# A helical minibinder against 5-formyltetrahydrofolate cyclo-ligase

The starting design is a 78-residue minibinder with three helices, set against 5-formyltetrahydrofolate cyclo-ligase from Kallipyga, or possibly one domain of it.

Target sequence: MTKRQRKIMRGKKLYLAKKETRKTVRAKAETIPPSYYKETGRAMTRLIRDWPGFRDARSVMAFMPIKGEVDILPMVDLILDSGKTLYLPRVDSAKEGIMSAVEVASLDDLVSGTWGIREPARDKPAAPHRAIDLVIVPCLAASRDGLRMGKGGGFYDRFMKGYRGQTILLCPEAFILDQVPMGYFDIAYTYVLTEEGIYKEGEKIV

Starting design: MRRYTEEDKEYLRFVKAILKRMVERFKERGDEDAYEESKEMLDFVEEVLAEANDGGEYDDSLLFFSDYVYYYRILFGD

Binder helix 2 runs along the target's R10, G11, K12 and Y15, and the following loop also meets Y15. Helix 3 faces the target's R158 and K161, while all three helices gather around its Y184 and F185.

Every structure here, and every verdict on binding, comes from computation rather than measurement. Each variant is compared with the reference, the best design so far. Mutations are always in the binder.

## Helix 2 and its neighbours

What happens with E to Q at position 37 and M to I at position 41?

Prediction: The variant ranks lower. Q37 keeps the packing on target Y184 and F185 and adds R10, while I41 still meets G11. R10 trades its salt bridge with binder D33 for one with E40. These modest shifts do not clearly explain the drop.

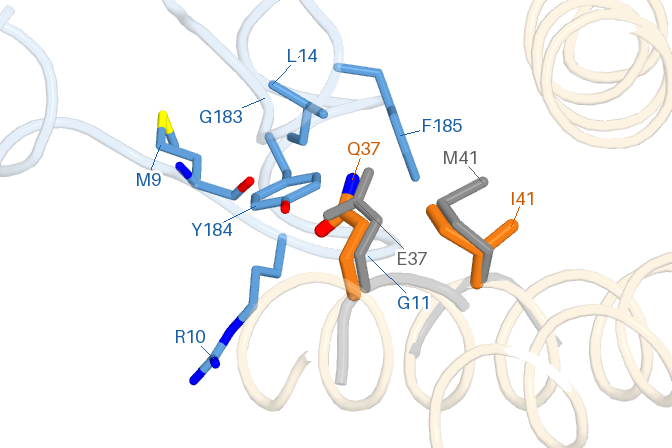
E to Q at 37 and M to I at 41 near target R10, G11, Y184 and F185, with old side chains gray, new ones orange and target residues blue. Here and below, any dashes link polar atoms that lie close in one sampled model; the description keeps to bonds found in a majority of the models.

How about M to F at position 41 with E to I at position 47?

Prediction: It ranks far lower, with no reliable placement on the target. A rigid ring may fit poorly where M41 lies against target G11, and isoleucine cannot reproduce E47's salt bridge to target K12.

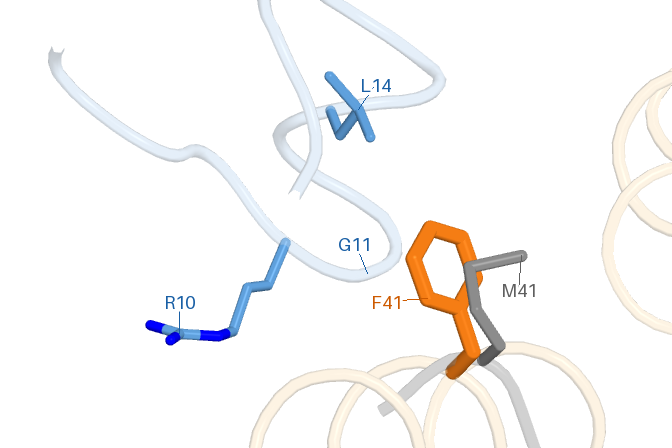
M to F at 41, with target R10, G11 and L14.

What follows from F to M at position 26 and F to R at position 44?

Prediction: Affinity is expected to fall sharply, and the binding geometry is uncertain. In the reference, F26 on helix 1 rests on target F185, and F44 on K12 and Y15. Both rings go, and arginine could bring positive charge close to K12.

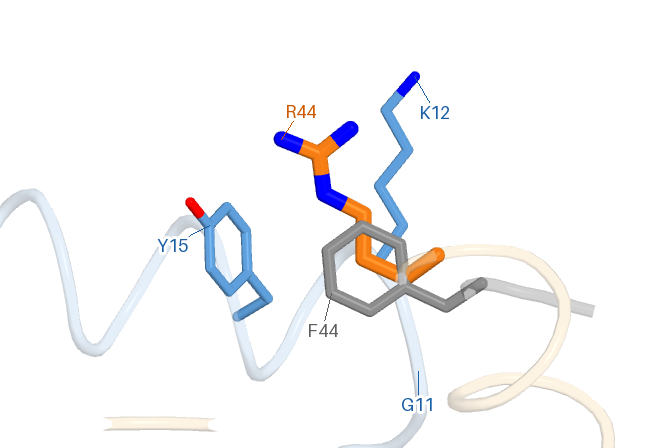
F to R at 44, with target G11, K12 and Y15.

What about D to F at position 31, A to G at position 34 and F to L at position 44?

Prediction: This variant ranks much lower. Position 31 loses its hydrogen bond to target Y184, and position 34 its packing there. L44 still reaches target K12 and Y15, but the binder's loop loosens around Y15, so the damage may be shared.

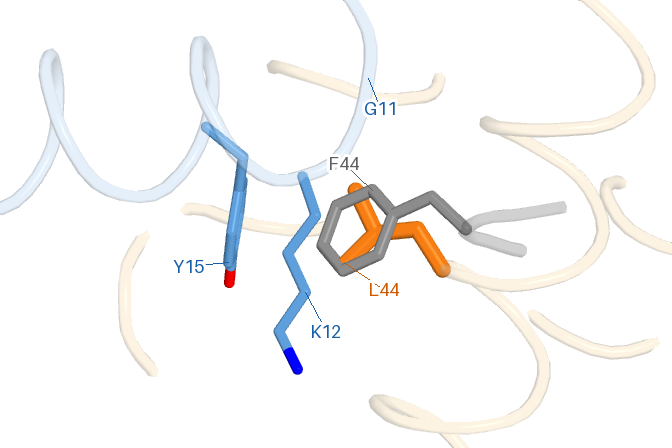
F to L at 44, beside target K12 and Y15.

## Helix 3 and the flanking contacts

How does the design respond to F to V at position 64, D to E at position 67 and Y to Q at position 70?

Prediction: The mutations are expected to reduce affinity. The smaller V64 keeps target Y15 but loses L14. E67 leaves target R158 for K18 and R22, approaching the like-charged D186. Q70 hydrogen-bonds to the backbone of target E96 instead of R158, and binder S66 lets go of R158 too.

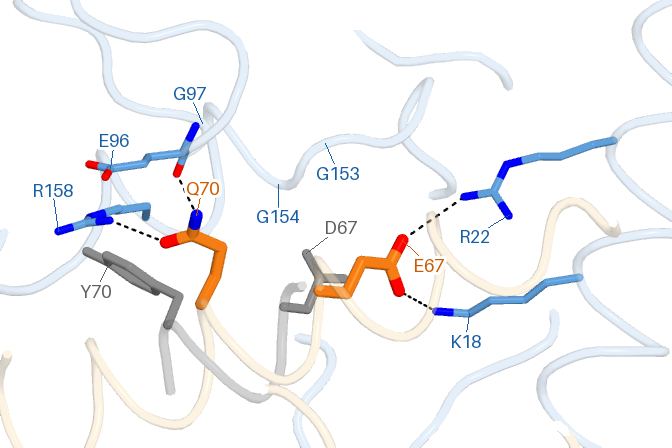
Y to Q at 70 and D to E at 67, with target K18, R22, E96 and R158.

And A to V at position 34, M to R at position 41 and F to M at position 44?

Prediction: The ranking falls steeply, and no dependable complex emerges. The original residues pack on target Y184, G11 and K12/Y15, respectively. Crowding at 34, a positive charge at 41 and the missing ring at 44 are all possible causes.

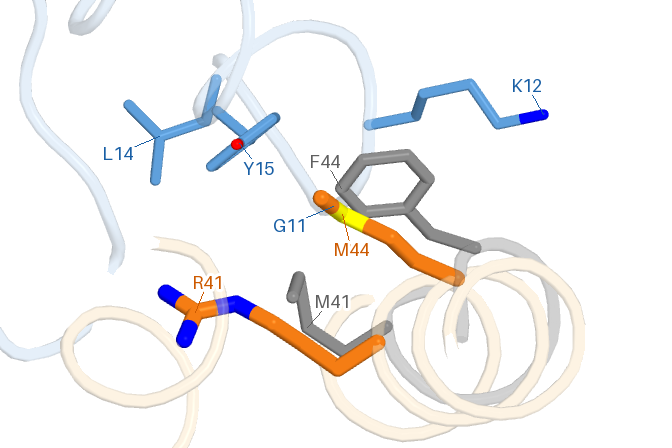
F to M at 44 and M to R at 41, with target G11, K12 and Y15.

What comes of D to E at position 33 and D to T at position 59?

Prediction: The ranking is essentially unchanged. E33 preserves the contacts with target R10 and Y184. T59 only grazes target Y15, but binder D60 takes over D59's hydrogen bond to Y15 and salt bridge to K19, which may compensate.

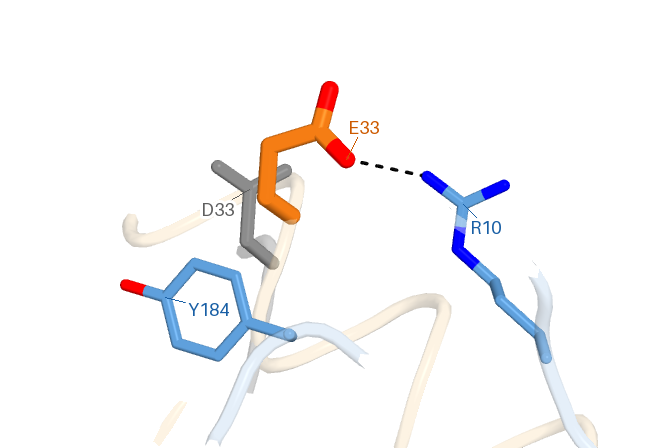
D to E at 33, with target R10 and Y184.

Where do F to Y at position 64 and D to P at position 67 lead?

Prediction: A large loss of affinity is expected. Y64 retains its packing on target L14 and Y15 and adds a hydrogen bond to Y15's backbone. P67, however, gives up the salt bridge to target R158, and binder S66 loses its backbone bond there. Proline may distort helix 3.

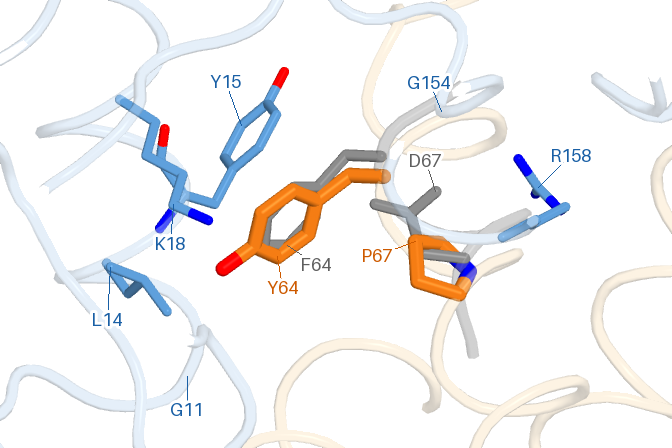
F to Y at 64 and D to P at 67, with target L14, Y15 and R158.

What is the effect of S to R at position 66 and Y to F at position 70?

Prediction: The variant ranks higher and becomes the reference. S66 bonded only to target R158. The longer R66 keeps the backbone bond, packs on K95 and E96, and hydrogen-bonds to the backbones of A94, K95 and G153. F70 trades contact with target I98 and a hydrogen bond to R158 for packing on K161, while still resting on R158. Either mutation could drive the gain.

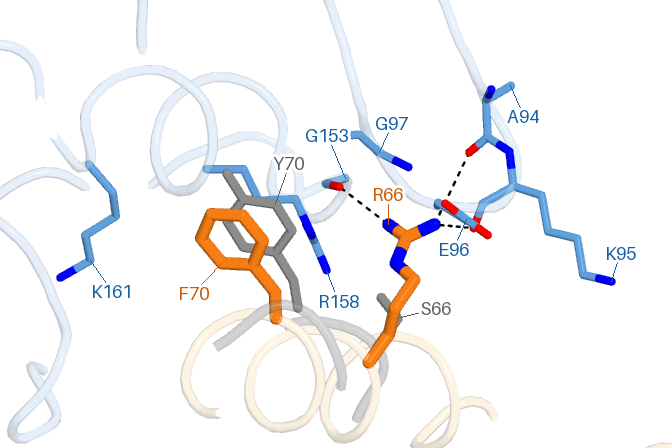
S to R at 66 and Y to F at 70, with target K95, E96, R158 and K161.

What about Y to F at position 11, D to E at position 33 and L to N at position 63?

Prediction: The variant ranks about level with the reference. Position 11 makes no lasting contact either way, and E33 again holds target R10 and Y184. Like the leucine, N63 only skims the target near G152.

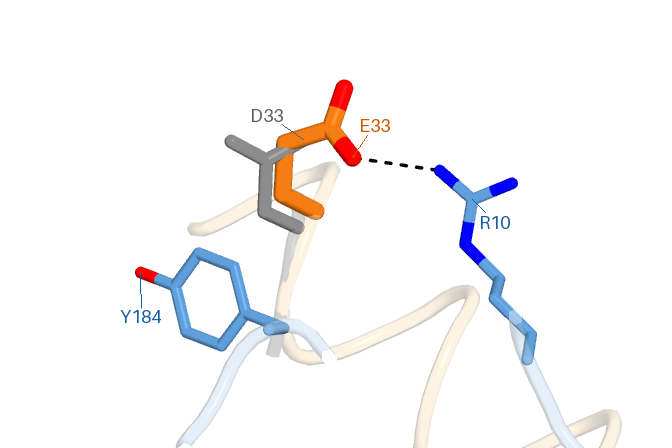
D to E at 33, beside target R10 and Y184.

How do D to N at position 54, S to A at position 61 and D to L at position 67 fare?

Prediction: Together they are expected to enhance affinity, and all are carried forward. Position 54 stays off the interface, and A61 packs on target Y15 as serine did. L67 exchanges a salt bridge to target R158 for packing on D157 and R158, plausibly suiting a site with both charges nearby. Binder R66 now forms a salt bridge with target E96.

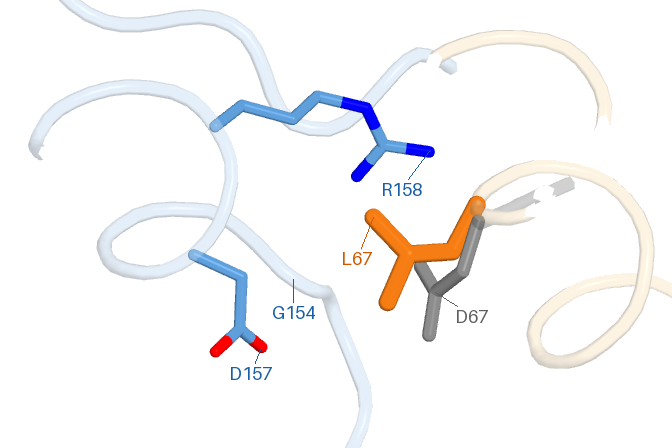
D to L at 67, with target D157 and R158.

What happens with D to R at position 33 and E to Q at position 47?

Prediction: This pair ranks far lower. R33 still packs on target Y184 but loses the salt bridge to R10, and Q47 offers target K12 only a hydrogen bond. Although binder E40 picks up R10, removing two acids from this positive stretch probably costs more.

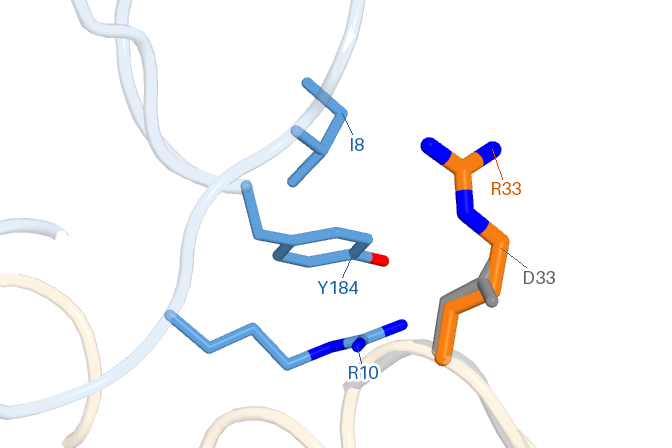
D to R at 33, with target R10 and Y184.

## The loop before helix 3 and the surrounding helices

What do M to V at position 41 and D to I at position 59 bring?

Prediction: The result ranks higher and is the new reference. V41 has just fleeting contact with target G11. D59 has no stable partner in the outgoing reference, whereas I59 packs on target Y15, and binder D60 adds a backbone hydrogen bond there. Better coverage of that ring is a plausible explanation.

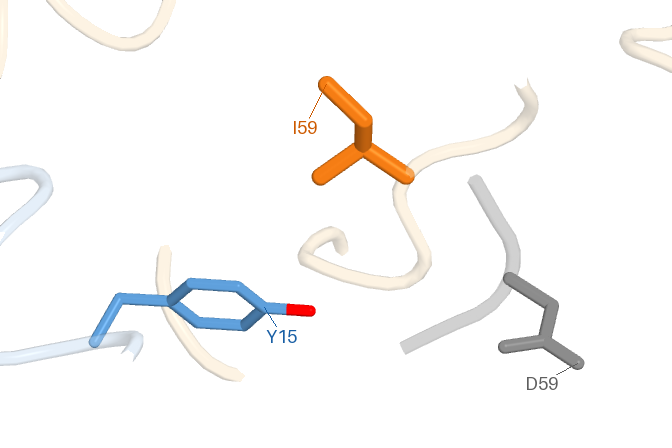
D to I at 59 beside target Y15, with the old binder laid onto the new pose.

How about F to A at position 26, D to E at position 33 and Y to D at position 71?

Prediction: Affinity is expected to drop greatly, with no trustworthy docking arrangement. E33, facing target R10, is tolerated in other variants. Suspicion therefore falls on losing F26 and Y71, which both pack on target F185, with Y71 also covering K161.

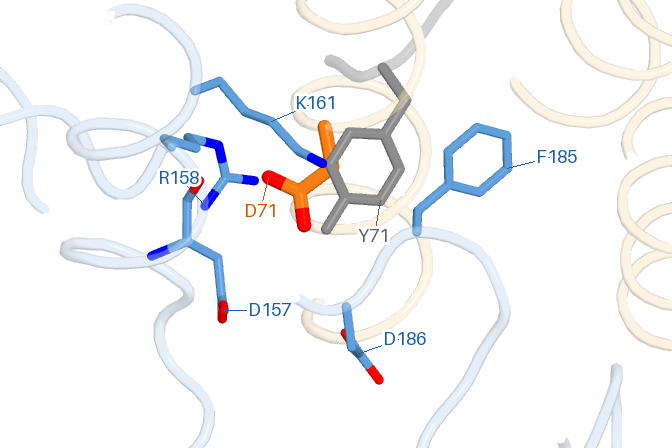
Y to D at 71 near target K161, F185 and D186, with the variant laid onto the earlier design's pose.

What follows from D to E at position 33, E to K at position 46 and L to N at position 63?

Prediction: Expected affinity stays about the same. E33 maintains its hold on target R10 and Y184, position 46 remains out of steady contact, and N63 brushes the surface around G152. Binder I59 slips off target Y15 without evident cost, a caution against overrating that contact.

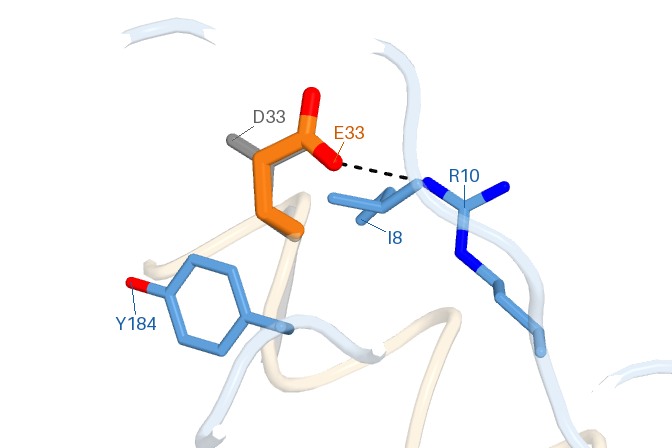
D to E at 33, with target I8, R10 and Y184.

And R to N at position 66, L to E at position 67 and I to L at position 74?

Prediction: The variant ranks lower. N66 keeps the backbone bond to target R158 but loses K95 and the E96 salt bridge. E67 replaces leucine's packing with a negative charge near target D157 and D186, probably inviting repulsion. L74 meets target K161 as isoleucine did.

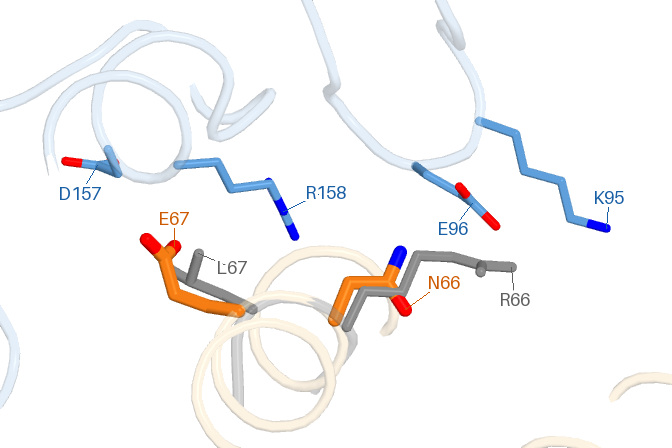
R to N at 66 and L to E at 67, with target K95, E96, D157 and R158.

What comes of E to D at position 37 and A to G at position 61?

Prediction: They are expected to reduce affinity greatly. D37 keeps the charge and touches target R10 and Y184, but no longer reaches F185. G61 nearly loses target Y15. Both shortenings remove packing on aromatic rings, and glycine may also loosen the loop.

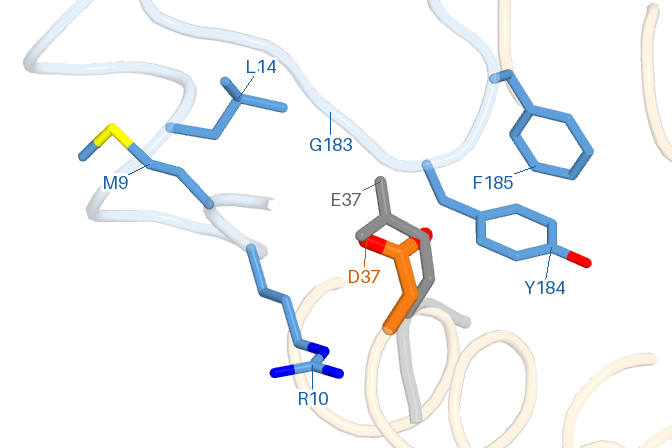
E to D at 37, with target R10, Y184 and F185.

How does the design take L to N at position 63 and R to K at position 73?

Prediction: The ranking hardly moves, and the reference stays. Position 63 remains marginal near target K95 and G152, and neither residue at 73 engages the target consistently.

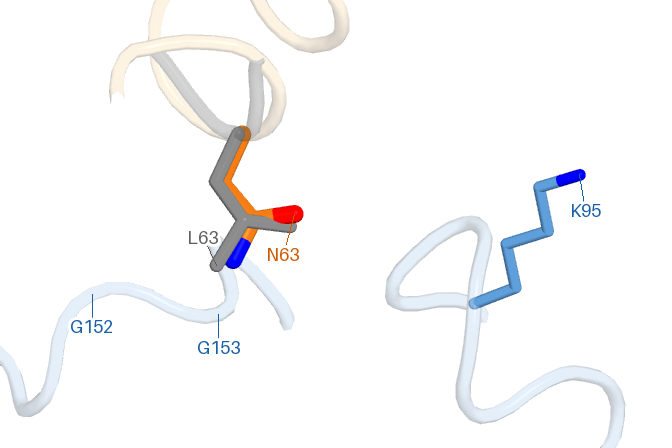
L to N at 63, with target K95, G152 and G153.

## What the target wants

The best design carries V41, N54, I59, A61, R66, L67 and F70. It ranks far higher than the start, and its interface is predicted with confidence.

Final design: MRRYTEEDKEYLRFVKAILKRMVERFKERGDEDAYEESKEVLDFVEEVLAEANNGGEYIDALLFFRLYVFYYRILFGD

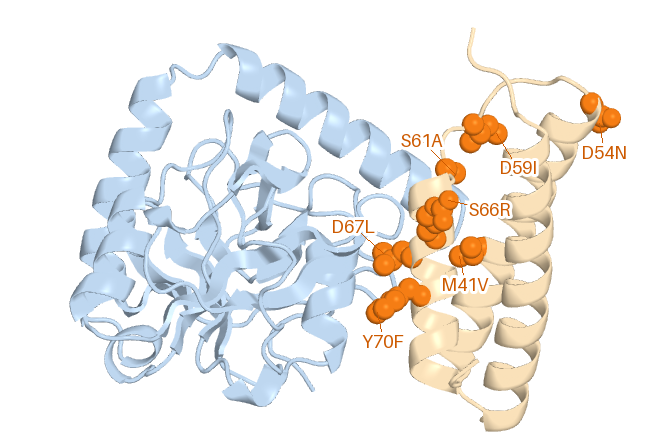
The final complex, target pale blue and binder pale orange, with side chains that differ from the start as orange spheres.

Because mutations came in groups, individual preferences are inferences. The predictions favor nonpolar cover for the target's exposed rings: binder M22, F26, Y68, Y71 and L75 around F185, and F44, I59, A61 and F64 around Y15. Binder D31 and A34 hold Y184, while E37 has the length to reach both Y184 and F185.

They also favor acids at binder positions 33 (D or E) and 47, facing target R10 and K12. On helix 3, the preferred combination is a long, positive R66 reaching target E96, with nonpolar L67 and F70 against R158.

The modelled results argue against stripping the rings from binder positions 26, 44 and 71, putting F or R at 41, introducing glycine at 34 or 61, and placing proline or glutamate at 67.